# Exploring the interface between a minibinder and UBC9

The target was the SUMO-conjugating enzyme UBC9 from leotiomyceta.

Target sequence: MSLSQDRIMEELRKWRKKPLFGFYARPYRNRQGVRDMKKWECGIPGKAGTMWEGGLFKLTMTFPEEYPTKPPKCKFDPPLFHPNVFPKTGTVCLSILKEDESWSAGFSIKEILLGIQELLDNPNPESPAQDKPYHLLKKDPAAYRKRIRRVVKENPFIQE

Starting minibinder sequence: MSKEEQLYEHLSKLLKKGKFRKASDFLMRAIDFSENAEQFAKRARKVIKENRVKMSDKEWKKFVKALKKELKQEYADDKEKAKKLEKVFLQ

The two are predicted to dock like this:
Amino acid sequence: MSLSQDRIMEELRKWRKKPLFGFYARPYRNRQGVRDMKKWECGIPGKAGTMWEGGLFKLTMTFPEEYPTKPPKCKFDPPLFHPNVFPKTGTVCLSILKEDESWSAGFSIKEILLGIQELLDNPNPESPAQDKPYHLLKKDPAAYRKRIRRVVKENPFIQE
Amino acid sequence: MSKEEQLYEHLSKLLKKGKFRKASDFLMRAIDFSENAEQFAKRARKVIKENRVKMSDKEWKKFVKALKKELKQEYADDKEKAKKLEKVFLQ
Repeated sequence: MSLSQDRIMEELRKWRKKPLFGFYARPYRNRQGVRDMKKWECGIPGKAGTMWEGGLFKLTMTFPEEYPTKPPKCKFDPPLFHPNVFPKTGTVCLSILKEDESWSAGFSIKEILLGIQELLDNPNPESPAQDKPYHLLKKDPAAYRKRIRRVVKENPFIQE
Repeated sequence: MSKEEQLYEHLSKLLKKGKFRKASDFLMRAIDFSENAEQFAKRARKVIKENRVKMSDKEWKKFVKALKKELKQEYADDKEKAKKLEKVFLQ
């Protein structure tokens, strides 16, 4: 078992022992039901008291072979309307997810998911990844809020 | 309706429609929504029992088989946890 697989298994055990209320995180399984430990399905709730409240946003976490030395790639699936999310891939642009910025090999999956949750209502204007939400937030905050409320309706707690 | 109530309503809907594989997969995800997985499983058991009364033995066997499969796959690294949760869900 590789060092990355050992660390991912430890993170799964830690998550299951004390999961974050309202979140989910688990390995994807292929069609035969075999787990892919390097690709997780996650759900991030909108924080209470924010315009994101009521939503549950699906995110894929993909672990490179060099994990935990290198961060996982985190993508909203489908791509989320947010200034710091790339529109084509859904990739989250966040300093704790960048090897050459604030990534730490010691970060837990919980810390990563909490950081992404915090980013939802605290976008970073210095790292825009998607033009429309960035510009809407700057020019018309009320319209931005209204659009986010629509995004929440499109990502309800119960999906399917 | 509270989030927990929405979970149980959705579970019941899937069971009534005979979507036993989907119901079992939903349970694997829903465990994480609770701060206490065993307590969630006990409450989910109530919904399962209510739906059991409306199932044929053949349908029940299909659900039990789907649930056992999902638990085995989800907890491949912890077979004792898988068996414990199975017991709590189906007791």

Every structure here was predicted, and every verdict on binding was computed from those models rather than measured.

## Helices 2 and 4 and the loop beyond

The first design changed the binder from R to S at position 29 and from Q to Y at position 73, and it underperformed badly in silico. On helix 2, the binder's R29 had rested against target Y24 and R26. On helix 4, Q73 had hydrogen-bonded to the target's own R29 and touched target G33. The mutant could not be placed reliably on UBC9, and the effects of the two mutations could not be separated.

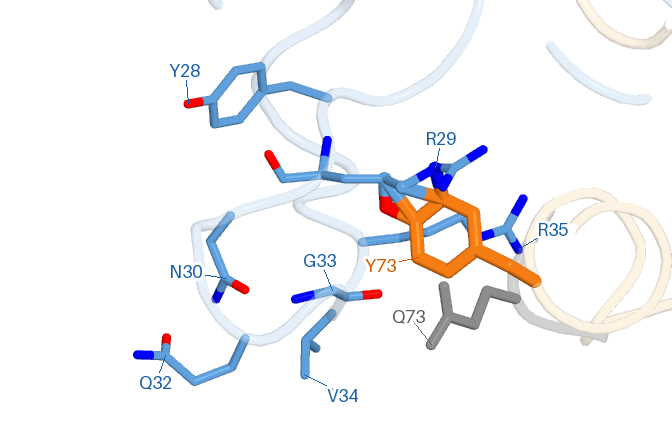
Q to Y at position 73, with the old side chain in gray, the new one in orange and target residues, including R29 and G33, in blue. Throughout, dashed lines are the polar contacts of just the one model drawn; the text goes by what most predictions agree on, which may be fewer bonds.

Changing A to E at position 76, in the loop after helix 4, was computed to be unfavorable. The alanine had only grazed target R35, whereas the glutamate formed salt bridges with target R29 and R35. However, binder D25 and E70 lost their bridges to target R29, so the new acid may have competed for an arginine that already had partners.

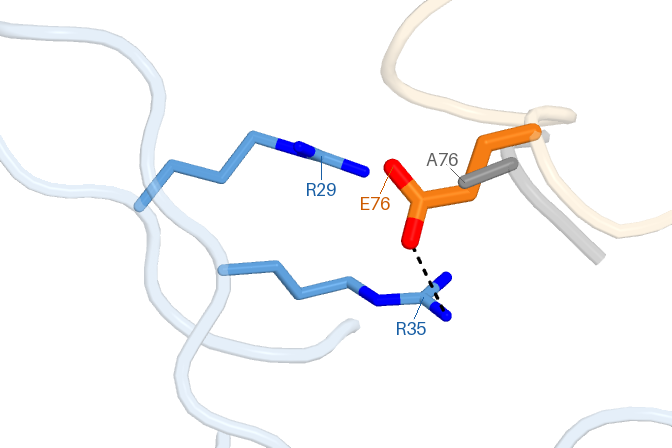
A to E at position 76, beside target R29 and R35.

Next door, D to N at position 77 was expected to reduce affinity sharply. The aspartate had lain against target M9 and formed salt bridges with target R16 and R35, and without it the model found no convincing binding mode. Asparagine is almost the same size but neutral, which suggests that the negative charge was what mattered.

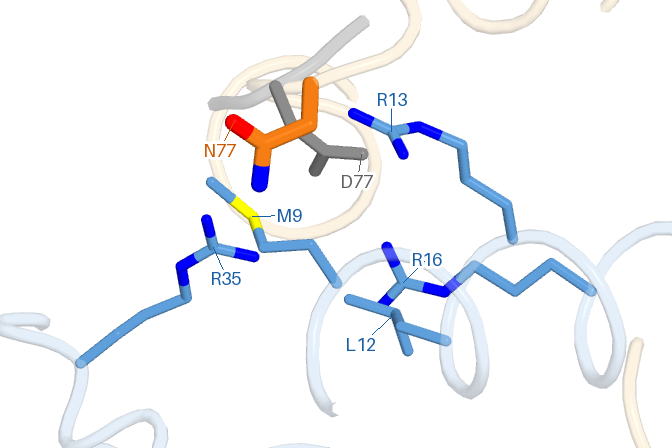
D to N at position 77, near target M9, R16 and R35.

Back on helix 2, R to N at position 29 was expected to hurt considerably. The binder's placement became uncertain, this time with position 73 untouched. A long arginine can lie along an aromatic ring such as target Y24, and asparagine, like serine before it, was probably too short to cover that surface.

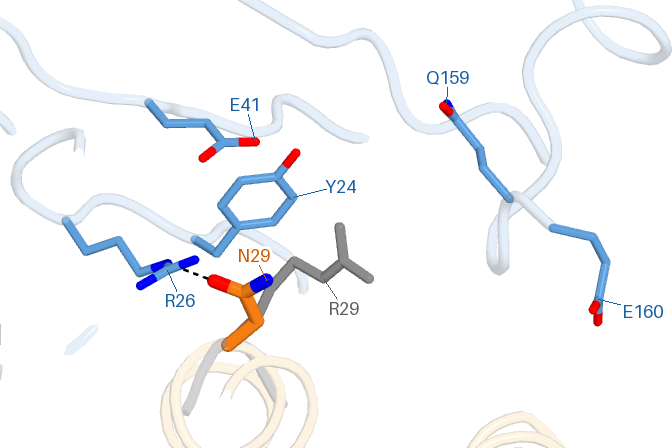
R to N at binder position 29, with target Y24 and R26.

Combining D to L at position 32 with D to Y at position 77 was computed to be highly unfavorable. D32, on binder helix 2, had hydrogen-bonded to target W15 and the backbone of target A25, which a leucine side chain cannot do. Tyrosine also removed the charge facing target R16 and R35. No dependable complex emerged, and either loss could have contributed.

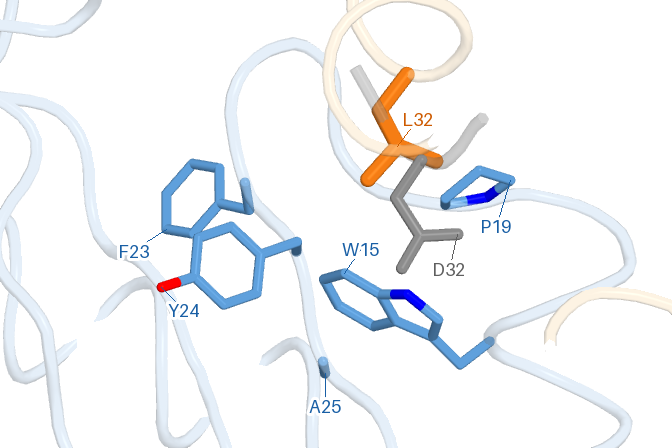
D to L at position 32, among target W15, Y24 and A25.

A design with F to M at position 33, at the end of helix 2, far outperformed the starting sequence in silico. The phenylalanine had sat against target G22, F23, Y24 and F157. Methionine gave up F23, kept the others and gained a hydrogen bond between its backbone and that of G22, while binder K3 picked up target F21. A slimmer, flexible, still hydrophobic side chain plausibly let the backbones settle closer together. This became the working design.

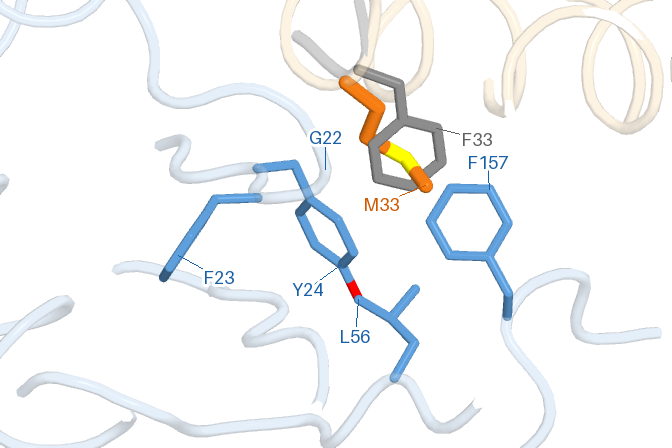
F to M at position 33, surrounded by target G22, F23, Y24, L56 and F157.

On that background, E to R at position 74 was expected to reduce affinity greatly. This helix 4 glutamate had formed salt bridges with target R16, R26 and R29, with backbone hydrogen bonds linking it to target R16 and R35. The mutant had no trustworthy placement, most likely because it pushed a positive charge into a cluster of arginines.

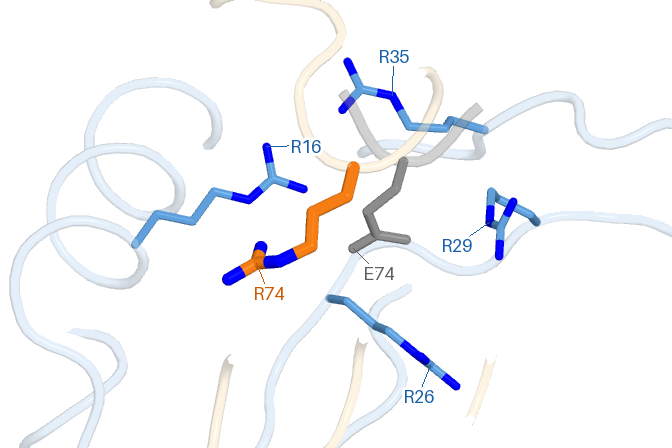
E to R at position 74, facing target R16, R26, R29 and R35.

The next design paired D to R at position 32 with D to F at position 77, and it underperformed the working design by a wide margin in silico. The model could not settle on a complex. Arginine was probably a poor substitute for a compact hydrogen-bond acceptor beside target W15 and A25, and phenylalanine offered no charge to target R16 and R35. How the damage was shared remained unknown.

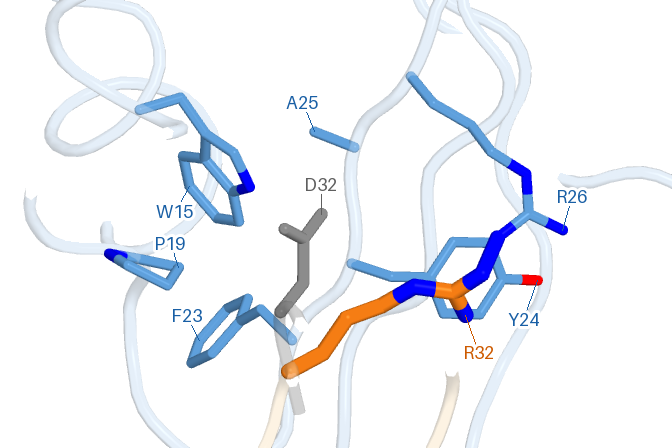
D to R at position 32, near target W15, P19, Y24 and A25.

Together, D to Q at position 32 and A to E at position 76 were expected to enhance affinity. Glutamine preserved the hydrogen bonds to target W15 and the A25 backbone, along with packing against target P19 and Y24. Binder E76 again bridged to target R29 and R35, while binder E74 lost its salt bridge to target R16. Since E76 alone had underperformed earlier, the gain may have come from glutamine or from the changed context. Both mutations joined M33 in the working design.

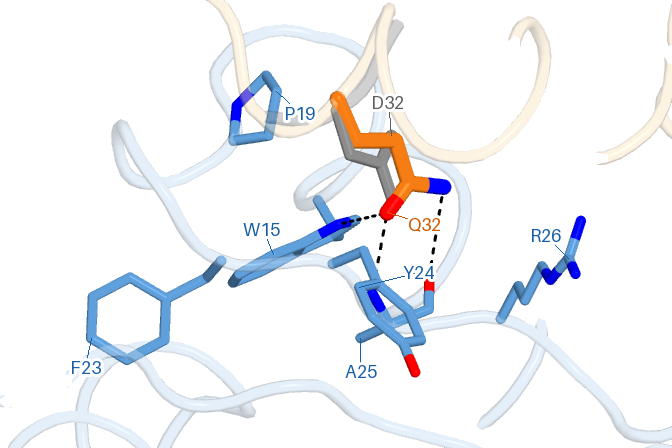
D to Q at position 32, alongside target W15, P19, Y24 and A25.

## Helix 1 and the end of helix 2

In the loop after helix 2, S to F at position 34 was computed to be strongly unfavorable. Serine had scarcely reached target F21, and now both the new ring and binder M33 leaned on it. Meanwhile, binder Q32 lost its hydrogen bond to target W15 and its contact with target P19, and binder E4 left F21. The bulky ring seemed to gain its contact by disturbing more valuable ones.

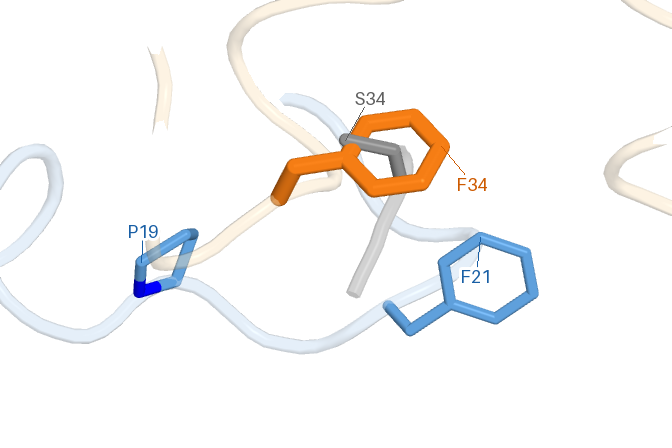
S to F at position 34, next to target P19 and F21.

Two helix 1 mutations, K to L at position 3 and H to L at position 10, were jointly expected to hurt a great deal. K3 had lain across target F21 and F157, and H10 against target I158. Leucine might seem a natural match for those hydrophobic partners, yet no reliable arrangement was found. The contacts did not explain why, or single out either mutation.

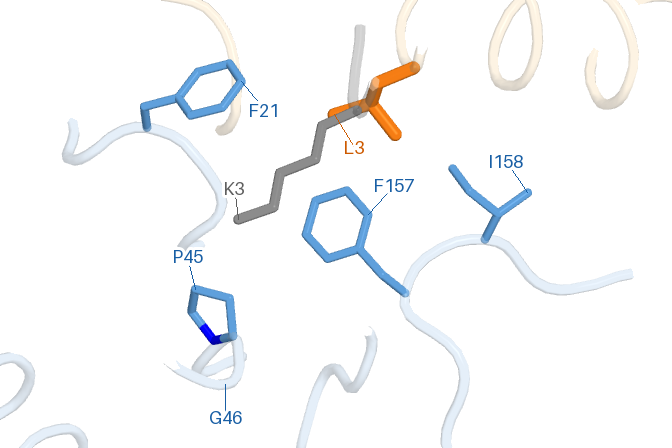
K to L at position 3, with target F21, F157 and I158.

On the same helix, Q to H at position 6 underperformed severely in silico. Histidine touched target I158 just as glutamine had, but binder K3 and E4 both came away from target F21. The stiffer ring may have shifted the start of the helix, although the local contact gave little hint of so large a drop.

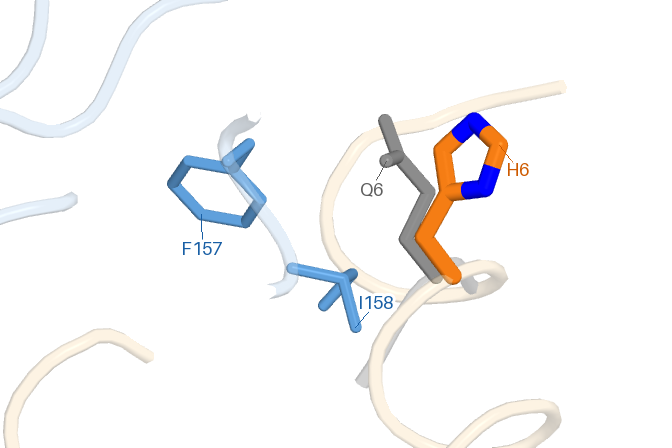
Q to H at position 6, beside target F157 and I158.

Changing M to Q at position 28 along with Q to M at position 32 was expected to reduce affinity substantially. Position 28, on helix 2, went from brushing target R26 to hydrogen-bonding with it. Methionine at 32 lay against target Y24 and R26 but lacked the hydrogen bonds to target W15 and A25. Binder D25 also lost its salt bridge to R26, and binder R29 its contact with Y24. The new interactions apparently could not repay those losses.

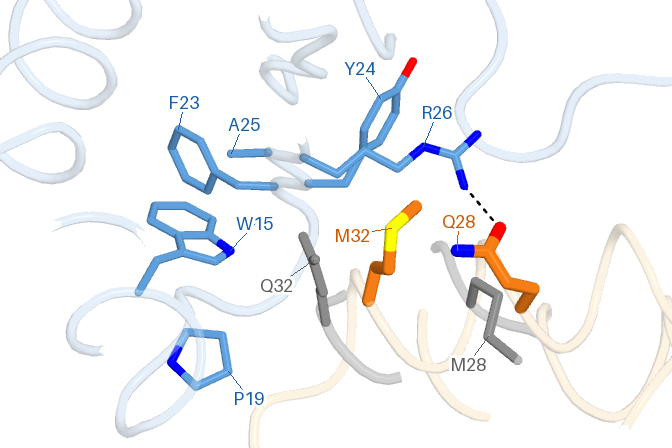
Q to M at position 32 and M to Q at position 28, with target W15, Y24, A25 and R26.

Near the start of helix 1, E to D at position 4 was computed to be favorable. The shorter acid kept the charge but largely withdrew from target F21, while binder Q6 gained contact with target F157. Drawing a carboxylate back from an aromatic ring may have let the helix sit more comfortably. D4 was carried into the working design.

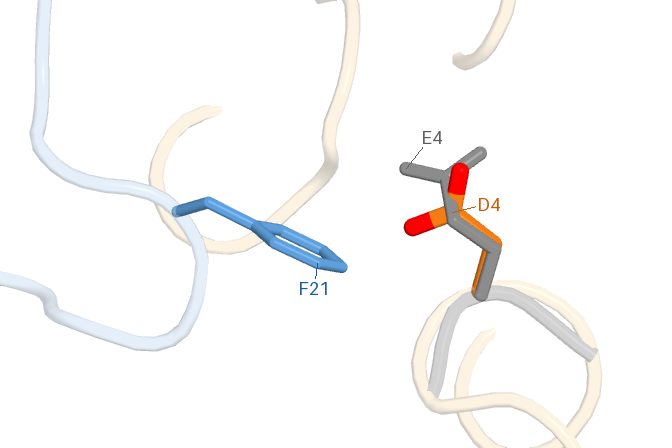
E to D at position 4, shown with target F21.

## The loop facing the target's arginines

Reverting E to A at position 76 was computed to be roughly neutral. Its salt bridges to target R29 and R35 disappeared, but binder D25 and E74 each took up a bridge to target R29. The acids seemed able to stand in for one another, which also pointed to binder Q32 as the likelier source of the earlier paired gain. The working design kept E76.

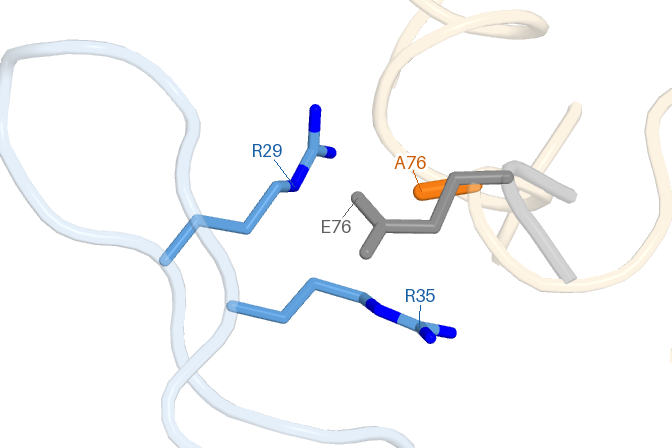
E to A at position 76, near target R29 and R35.

## Around target F157, Y24 and W15

Within helix 1, L to P at position 7 was expected to hurt markedly. Leucine had rested on target F157, whereas proline touched target I158. Binder K3 and Q6 also lost F157, and K3 lost target F21. Proline lacks the backbone NH that helices use for hydrogen bonding, so it probably distorted this whole stretch.

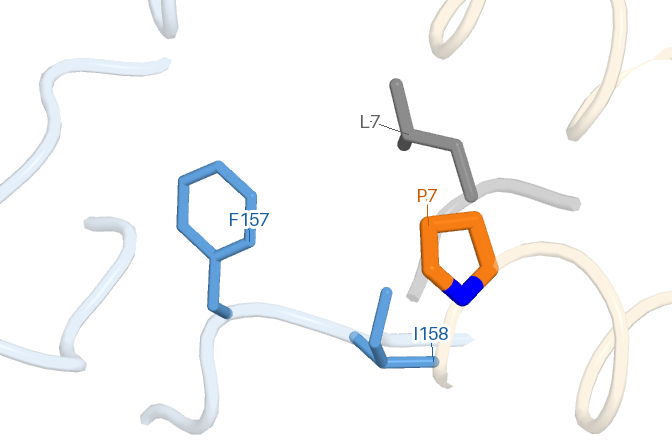
L to P at position 7, alongside target F157 and I158.

A design with M to K at position 33 underperformed heavily in silico. In the working design, methionine had nestled among target G22, Y24, L56 and F157, and with lysine the model gave no credible complex. The two side chains are similarly long and flexible, so the likely problem was burying a charge in a hydrophobic hollow.

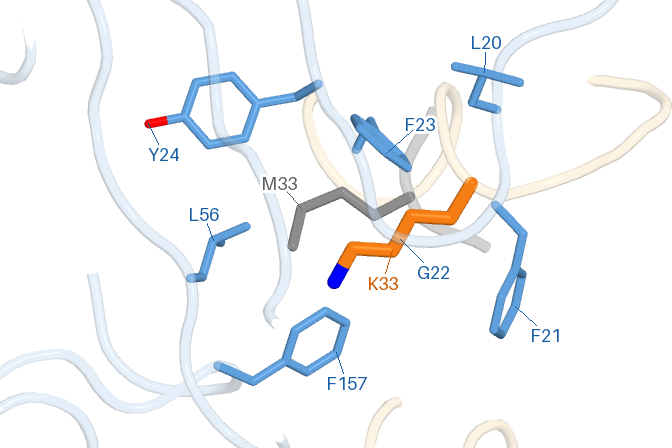
M to K at position 33, among target G22, Y24, L56 and F157.

Changing Q to G at position 32 was computed to be very unfavorable. Glycine only skimmed the target, giving up the hydrogen bonds to its W15 and A25 and the packing against its P19 and Y24. Binder M33 also traded target L56 for target F23. The missing side chain was the simplest explanation, though glycine may also have loosened the end of helix 2.

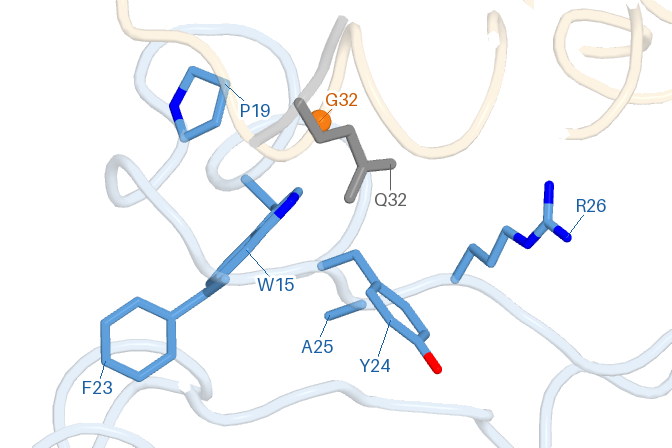
Q to G at position 32, with target W15, P19, F23, Y24 and A25.

## The whole interface

The best design overall carried E to D at position 4, D to Q at position 32, F to M at position 33 and A to E at position 76. It far outperformed the starting minibinder in silico.

Final sequence: MSKDEQLYEHLSKLLKKGKFRKASDFLMRAIQMSENAEQFAKRARKVIKENRVKMSDKEWKKFVKALKKELKQEYEDDKEKAKKLEKVFLQ

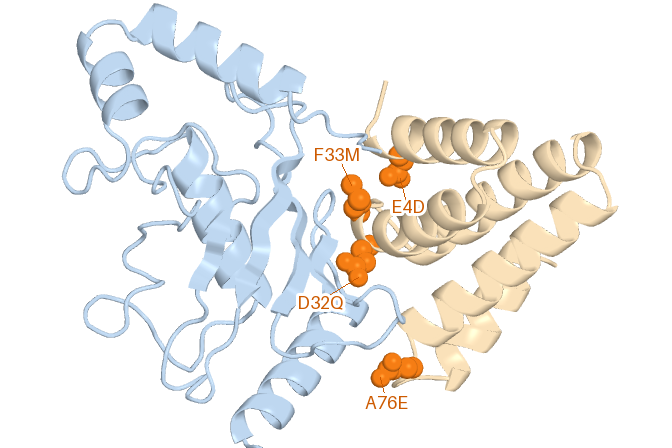
The final complex, with the target in pale blue, the binder in pale orange and side chains that differ from the start as orange spheres.

At the end of helix 2, the predictions favored a flexible hydrophobic residue at binder position 33, where methionine fitted against target G22, Y24, L56 and F157 and did much better than phenylalanine or lysine. At position 32 they favored a polar side chain able to hydrogen-bond with target W15 and the A25 backbone, as glutamine and aspartate did. Position 29 did best with its long arginine against target Y24, despite the like charge of target R26 nearby.

Opposite the target's arginines, the models preferred acids at binder positions 74 and 77, while another at 76 was dispensable. Along helix 1, they favored keeping K3, Q6, L7 and H10 against the patch formed by target F21, F157 and I158, with the shorter acid at position 4.

The predictions argued against neutralizing position 77, reversing the charge at 74, burying a charge at 33, putting proline in helix 1 or adding a bulky ring at 34. They also argued for checking what each new contact displaced, since several designs gained an interaction at the mutated residue, lost others elsewhere and ended with lower expected affinity.